The surface that this binder covers is a patch of β-strands and adjoining loop residues, where methionine, alanine, proline and leucine lie alongside positively charged arginines. It belongs to a META domain-containing protein from Actinomycetota, and the sequence shown may be a single domain of that protein.

Target sequence: MTDDLQGSWTITELLPDRTHPQTAEITFDEGRLHFYAGCNRAMGSYTFDGATLVAGPVAMTLMYCPDMSAEEHLVRALAEPLDITIDDGSLTATGPAGGFTARRAPTPA

Starting design, an 84-residue minibinder: GIEVYFSYLKNKIRVIVRMRDEDDDDWDYAQLIFNEGTIDVEEILEILKDILEEMFGRPLTEEEYRELKRQLKEKLKEFLEKHQ

Predicted structure:
């Protein structure tokens, strides 16, 4: 069975403002997620029923960087249920606290 | 070493974990914030294990995992008793 959400994604836009983060990735791996948006690493759990993603609590490293707005956005977005649409390597996540778009990342060799 | 600290953050619970290798003077820190009504010790333990392994780029040793588990359970119990 193939989970369409499974794997790594490069985040292209933060929604609804359509901000383009310099570096942002999120990975879903059999109920565990992790993301990185330029500063801290984040890890948590999730459930996905084929349409709605619900993340559990997210742990994050505690480093300071000058621009942490992308990771703060992702934390806020993941704190609420996200409606997921996946089409041909493109992912859109939307929810009441914001969302993001992403493209499937290349698998390392 | 591994150390775990709980605190109350407004209407949420914050847990901080820090770890260092024996020969390292510097601690590396991570946090997890969750709602009071959603405490699942086993879920918290596994999330903390994952972030520590990410921070250090290696699996935790069995001793490190046992210490994390021991501190998490002890500190959570102390925290809940103080805030009943």
């Amino acid at each position: 069975m193939t989970d369409d959400l499974q794997g790594s994604w490069t985040i292209t836009e933060l929604l609804p403002d359509r901000t383009h983060p310099q570096t942002a990735e999120i990975t879903f791996d059999e109920g565990r997620l992790h993301f990185y948006a330029g500063c801290n690493r984040a890890m948590g759990s999730y459930t996905f029923d084929g349409a709605t993603l619900v993340a559990g609590p997210v742990a994050m490293t505690l480093m300071y960087c000058p621009d942490m707005s992308a990771e703060e956005h992702l934390v806020r977005a993941l704190a609420e249920p996200l409606d997921i649409t996946i089409d041909d390597g493109s992912l859109t996540a939307t929810g009441p606290a914001g969302g993001f778009t992403a493209r499937r990342a290349p698998t390392p060799a | 070493g591994i150390e775990v600290y709980f605190s109350y953050l407004k209407n949420k619970i914050r847990v901080i974990v820090r770890m260092r290798d024996e020969d390292d003077d510097d601690w590396d820190y991570a946090q997890l914030i969750f709602n009071e009504g959603t405490i699942d010790v086993e879920e918290i333990l596994e999330i903390l294990k994952d972030i520590l392994e990410e921070m250090f780029g290696r699996p935790l040793t069995e001793e490190e995992y046992r210490e994390l588990k021991r501190q998490l359970k002890e500190k959570l119990k102390e925290f809940l008793e103080k805030h009943q």

Every structure and every change in binding described here comes from computation, not from measurement.

At the start, the binder's third strand runs along the target, with backbone hydrogen bonds from binder Tyr29 to target Leu62 and from binder Gln31 to target Met60. The binder's first helix lies across the neighbouring strands and forms salt bridges with target Arg32 and Arg41. All substitutions are in the binder. Each trial is made on the best design so far, called the current lead, and its substitutions are carried forward only if it improves on that lead.

## Trial 1: Positions 46 and 47

Q: Do glutamate 46 to arginine and isoleucine 47 to asparagine make this a better binder in the prediction?

A: Yes, they do, and both enter the current lead. On the helix, Ile47 rests against target Gly44 and Ala59, whereas Asn47 hydrogen-bonds to target Arg32 and the backbone of target Pro57. Arg46 gives up the glutamate's salt bridge to target Arg32 and lies against that residue despite their like charges. The new hydrogen bonds may outweigh that cost, but this trial cannot separate the substitutions.

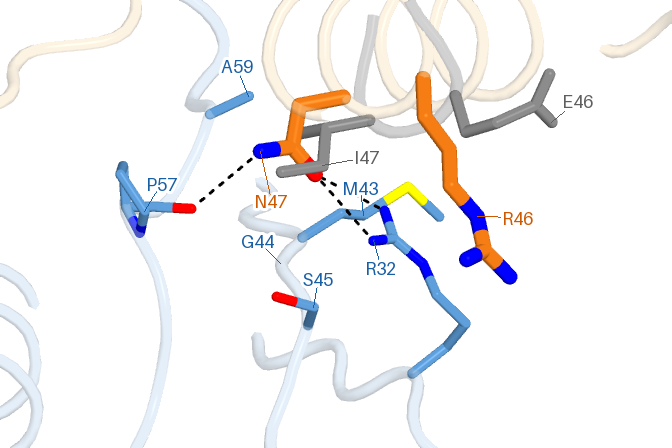
Isoleucine 47 to asparagine and glutamate 46 to arginine, with old side chains in gray, new ones in orange, and target residues including Arg32, Pro57 and Ala59 in blue. Throughout, dashed lines are the polar contacts of just the one model drawn; the discussion ignores those that don't recur across predictions.

## Trial 2: Positions 43 and 55

Q: With glutamate 43 to phenylalanine and methionine 55 to phenylalanine, is the design expected to keep, gain or lose binding?

A: It is likely to lose a great deal. In the current lead, Glu43 hydrogen-bonds to target Ser45 and Met55 sits against target Thr61. The variant cannot be placed reliably on the target, so its contacts are unknown. One or both rigid rings may be too bulky for this face of the helix.

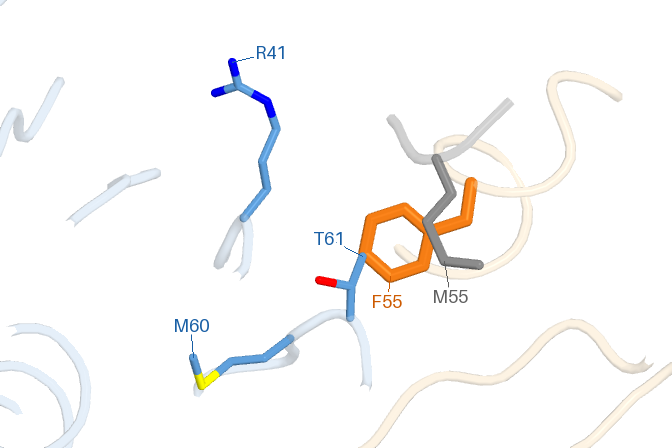
Methionine 55 to phenylalanine, with target Arg41, Met60 and Thr61.

## Trial 3: Positions 29 and 30

Q: Does tyrosine 29 to phenylalanine, together with alanine 30 to leucine, raise predicted binding?

A: It doesn't; it lowers it sharply. Tyr29 pairs with target Leu62, while Ala30 only grazes target Met60, Thr61 and Leu62. No trustworthy arrangement emerges for the variant. Leucine may crowd the paired strands, though the loss of the tyrosine hydroxyl could also matter.

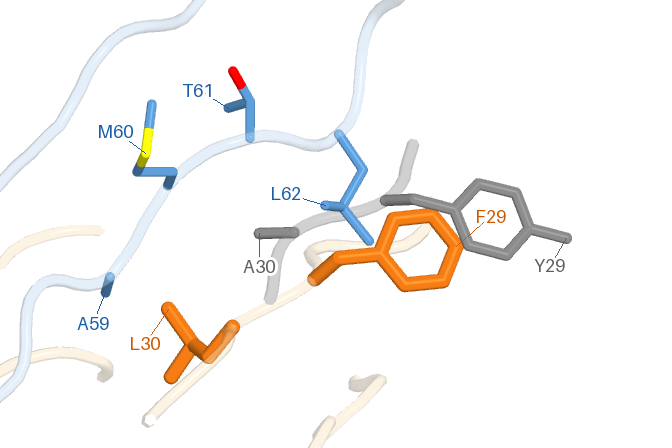
Tyrosine 29 to phenylalanine and alanine 30 to leucine, beside target Ala59 through Leu62.

## Trial 4: Positions 30 and 55

Q: What is the predicted binding consequence of alanine 30 to leucine with methionine 55 to leucine?

A: Decline, and a steep one. Both original side chains lie near target Thr61, and the variant's position is too uncertain to read contacts from. Leu30 recurs from the previous trial, which casts suspicion on it, but a branched leucine may also fit poorly in place of flexible Met55.

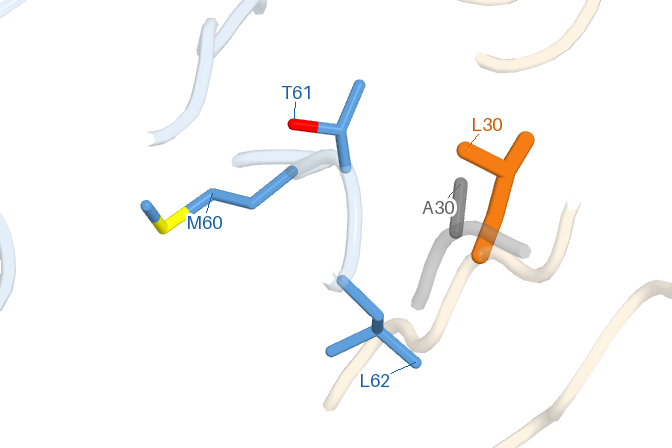
Alanine 30 to leucine near target Met60, Thr61 and Leu62, with the variant laid onto the earlier design's pose.

## Trial 5: Position 43

Q: Does glutamate 43 to leucine make for a better predicted binder?

A: No, it is about the same, so Glu43 stays. The hydrogen bond to target Ser45 gives way to a nonpolar contact with target Pro57. The exchange may be an even one, or neither contact may count for much.

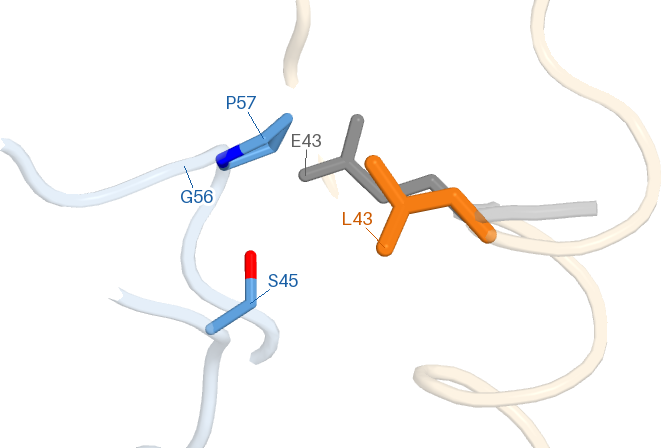
Glutamate 43 to leucine, with target Ser45, Gly56 and Pro57.

## Trial 6: Position 50

Q: Should we expect aspartate 50 to valine to keep, gain or lose binding?

A: Expect a large loss. Val50 still touches target Met43, but it cannot form the aspartate's salt bridge to target Arg32. Binder Arg46 also loses its contact with that arginine, while binder Ile16 gains one with target Leu62. The negative charge probably matters because it offsets the neighbouring positive charges.

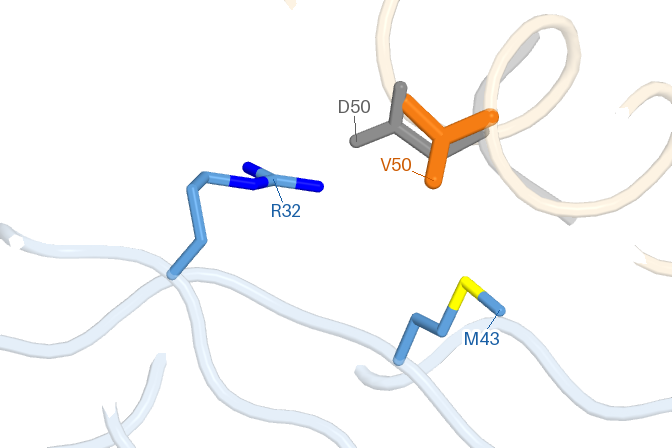
Aspartate 50 to valine, with target Arg32 and Met43.

## Trial 7: Position 32

Q: Can you say whether leucine 32 to methionine raises computed binding?

A: It does, and Met32 joins the current lead. From the third strand, leucine contacts target Pro57, Val58 and Ala59, while methionine contacts only Pro57 and Ala59. The contacts alone do not explain the gain, though an unbranched, flexible side chain may settle more comfortably here.

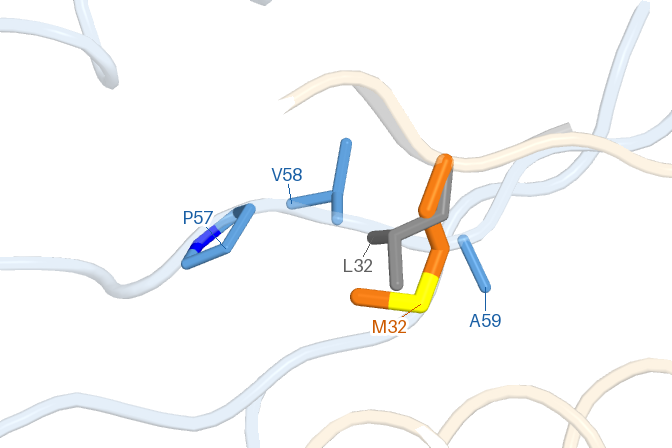
Leucine 32 to methionine, against target Pro57, Val58 and Ala59.

## Trial 8: Positions 32 and 50

Q: Which word describes the modelled effect on binding of methionine 32 to isoleucine with aspartate 50 to asparagine?

A: Decline. Ile32 adds a contact with target Val58, and binder Ile16 reaches target Leu62. However, neutral Asn50 loses the salt bridge to target Arg32, and binder Arg46 and Asn47 lose their hold on that arginine too. The missing charge is a plausible cause, as with Val50, but isoleucine may share the blame.

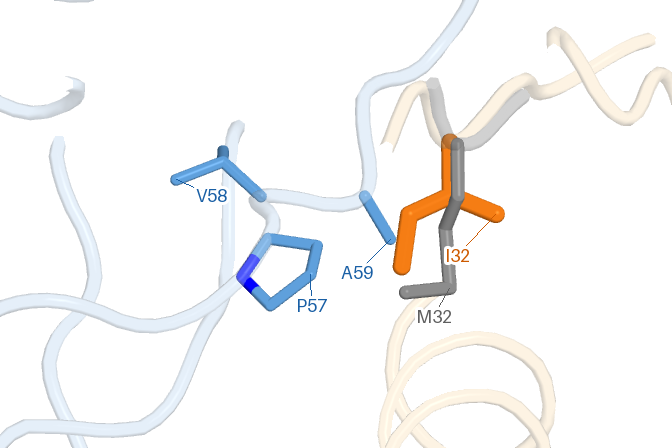
Methionine 32 to isoleucine, against target Pro57, Val58 and Ala59.

## Trial 9: Position 45

Q: Is leucine 45 to histidine predicted to make this a better binder?

A: No, it makes little difference, and Leu45 remains. Neither side chain at this helix position keeps up a contact with the target, which fits the flat result.

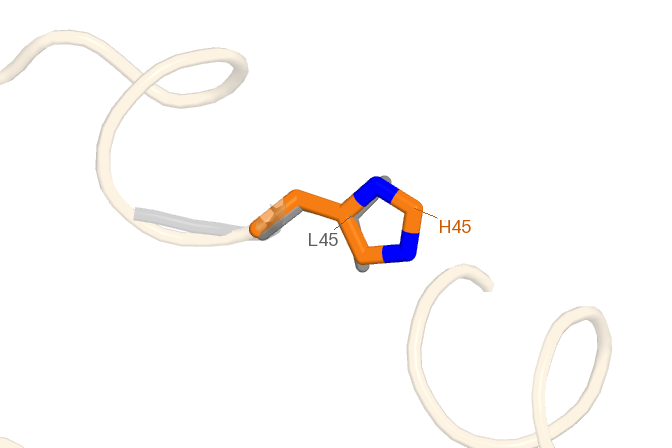
Leucine 45 to histidine, with no target residue close enough to be drawn.

## Trial 10: Position 30

Q: Is the alanine 30 to glycine variant expected to keep, gain or lose binding?

A: It is likely to lose binding heavily. Both residues merely brush target Met60, Thr61 and Leu62, so the contacts offer no explanation. Glycine makes a backbone more flexible and may loosen the strand between binder Tyr29 and Gln31, just where it pairs with the target.

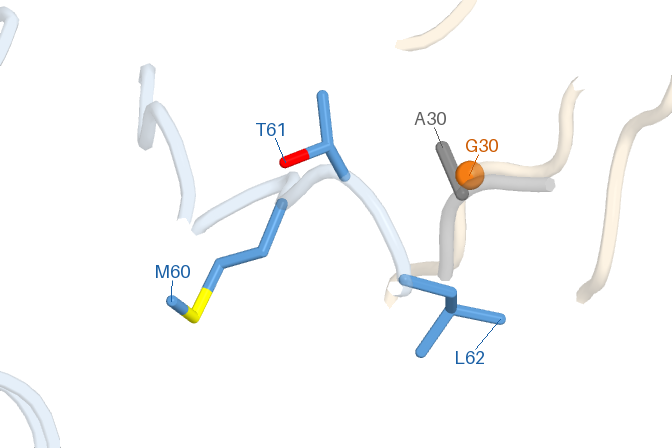
Alanine 30 to glycine, beside target Met60, Thr61 and Leu62.

## Trial 11: Position 33

Q: Does isoleucine 33 to valine raise predicted binding?

A: It doesn't; the prediction is flat, and Ile33 stays. Either residue makes only glancing contact with target Pro57 and Val58. Both are β-branched and suit a strand, so removing a methyl group probably changes little.

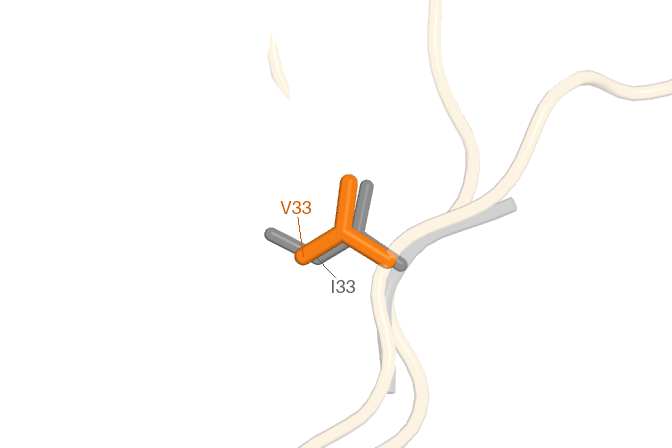
Isoleucine 33 to valine, with no target residue near enough to be shown.

## Trial 12: Position 43

Q: What binding consequence is computed for glutamate 43 to asparagine?

A: None, or nearly none, so the current lead stands. Asn43 keeps the hydrogen bond to target Ser45. Together with the leucine result, this suggests that the position does not need a negative charge.

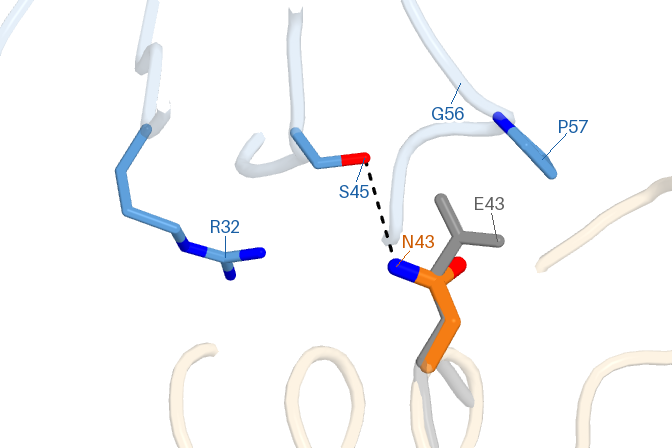
Glutamate 43 to asparagine, with target Arg32, Ser45, Gly56 and Pro57.

## Trial 13: Positions 30 and 55

Q: Do alanine 30 to tryptophan and methionine 55 to serine make a better binder in the model?

A: No, a far worse one. Trp30 presses against target Met60 and Thr61, and binder Met32 gains contact with target Val58. Short Ser55 hardly reaches Thr61, however, and the salt bridge from binder Glu54 to target Arg41 disappears. The large ring may shift the interface, the serine may leave a gap, or both.

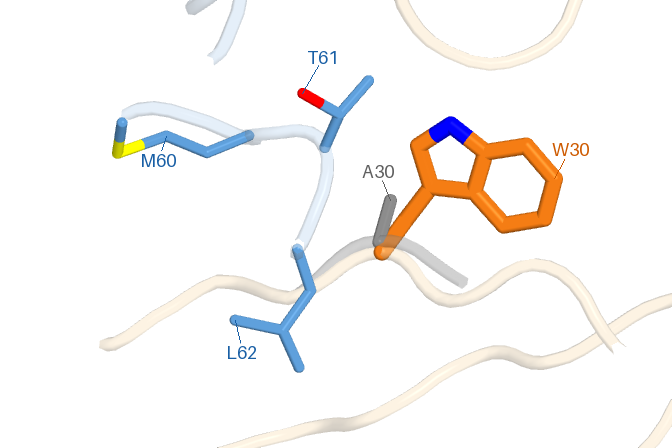
Alanine 30 to tryptophan, beside target Met60, Thr61 and Leu62.

## Trial 14: Position 31

Q: Would glutamine 31 to asparagine be expected to keep, gain or lose binding?

A: It is likely to keep it, and with no gain Gln31 stays. Asn31 retains both the backbone hydrogen bond to target Met60 and the contact with target Leu62. That bond uses no side-chain atoms, which probably explains why a shorter amide serves equally well.

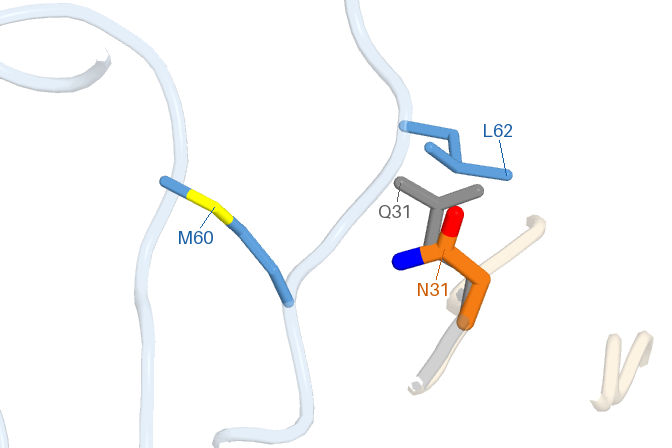
Glutamine 31 to asparagine, with target Met60 and Leu62.

## Trial 15: Position 47

Q: Can you say whether asparagine 47 to isoleucine raises modelled binding?

A: It doesn't; it lowers it. Restoring the starting residue trades the hydrogen bonds to target Arg32 and the Pro57 backbone for nonpolar contact with target Met43, Gly44 and Ala59. This isolates one substitution from the first trial: with binder Arg46 present, asparagine is preferred, probably because its amide satisfies polar groups on the target.

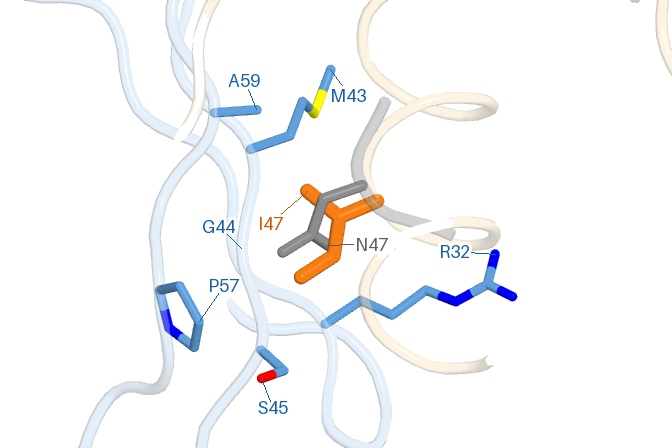
Asparagine 47 to isoleucine, among target residues including Arg32, Met43, Gly44, Pro57 and Ala59.

## Trial 16: Position 55

Q: What verdict sums up predicted binding after methionine 55 to tyrosine?

A: Decline, by a wide margin. Methionine nestles against target Thr61, whereas tyrosine scarcely meets it. The substitution is made alone, so this position matters in its own right. A stiff ring probably cannot follow the path of the slender methionine chain.

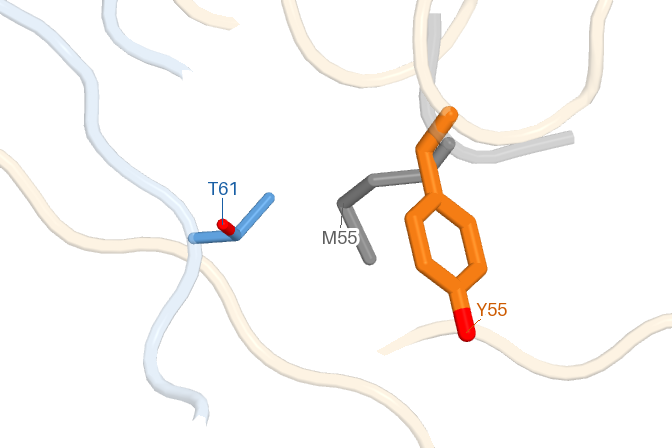
Methionine 55 to tyrosine, with target Thr61.

## Trial 17: Position 51

Q: Does isoleucine 51 to alanine give a better predicted binder?

A: No, a much worse one. Ile51 reaches from the helix to target Met43, Ala59, Met60 and Thr61. Alanine only skims this patch, probably leaving a hollow in the nonpolar centre of the interface.

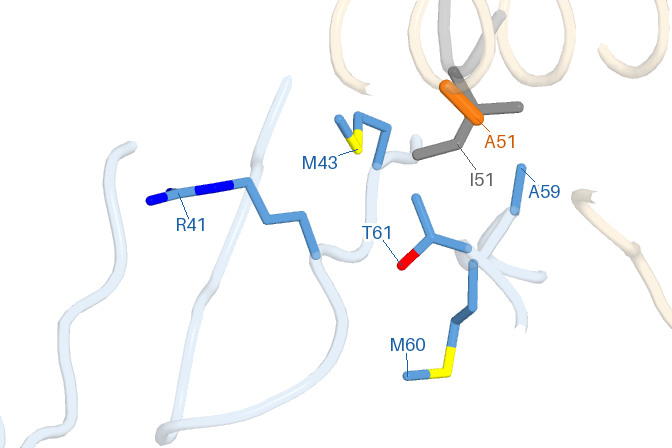
Isoleucine 51 to alanine, with target Arg41, Met43, Ala59, Met60 and Thr61.

## Trial 18: Positions 38 and 48

Q: With threonine 38 to glutamine and leucine 48 to phenylalanine, is the design expected to keep, gain or lose binding?

A: It is likely to gain, and both substitutions are carried forward. Thr38, in a loop, has no lasting contact with the target, but the longer glutamine reaches target Pro57. Neither residue at helix position 48 engages the target steadily, and binder Ile51 loses contact with target Met60. The gain could come from the loop contact, from Phe48 altering the binder's internal packing, or from both.

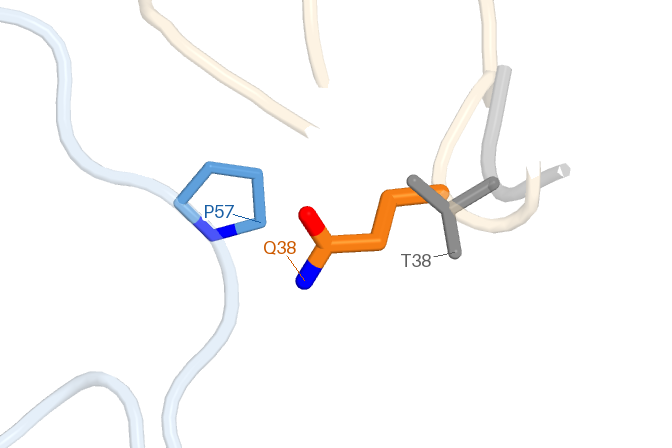
Threonine 38 to glutamine, with target Pro57.

## The resulting design

The best design overall is the one from trial 18: GIEVYFSYLKNKIRVIVRMRDEDDDDWDYAQMIFNEGQIDVEEILRNFKDILEEMFGRPLTEEEYRELKRQLKEKLKEFLEKHQ

It carries leucine 32 to methionine, threonine 38 to glutamine, glutamate 46 to arginine, isoleucine 47 to asparagine and leucine 48 to phenylalanine. Its predicted binding is far better than that of the starting design, and its interface is modelled with confidence.

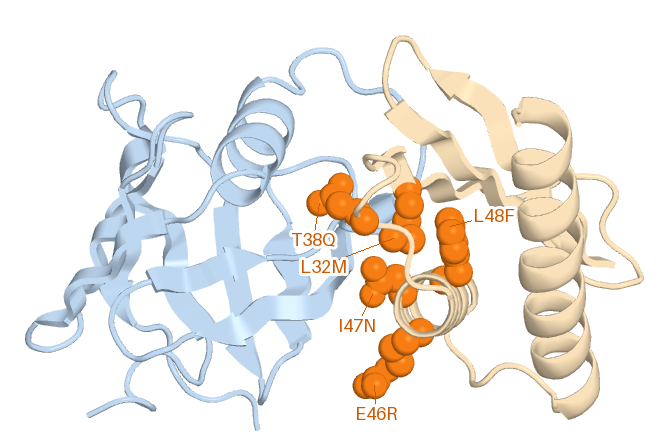
The whole final complex, with the target in pale blue, the binder in pale orange and the side chains that differ from the start as orange spheres.

## What this target wants from a binder

The predictions favor a binder strand whose backbone pairs with target Leu62 and Met60 through positions 29 and 31, with alanine between them. Beside it, they favor well-fitted nonpolar side chains: Ile51 over target Met43, Ala59 and Thr61, Met55 against target Thr61, and Met32 on target Pro57 and Ala59.

Around target Arg32 they favor polar partners, namely a negative charge at binder position 50 and a hydrogen-bonding asparagine at 47. Binder Gln38, Arg46 and Phe48 belong to improved designs, but none is tested alone. Binder positions 31, 33, 43 and 45 tolerate the substitutions tried.

The predictions argue against glycine at binder position 30, alanine at 51, tyrosine at 55 and removing the charge at 50. Bulky residues at 30 and the other replacements for Met55 also look risky, although that evidence comes only from paired substitutions.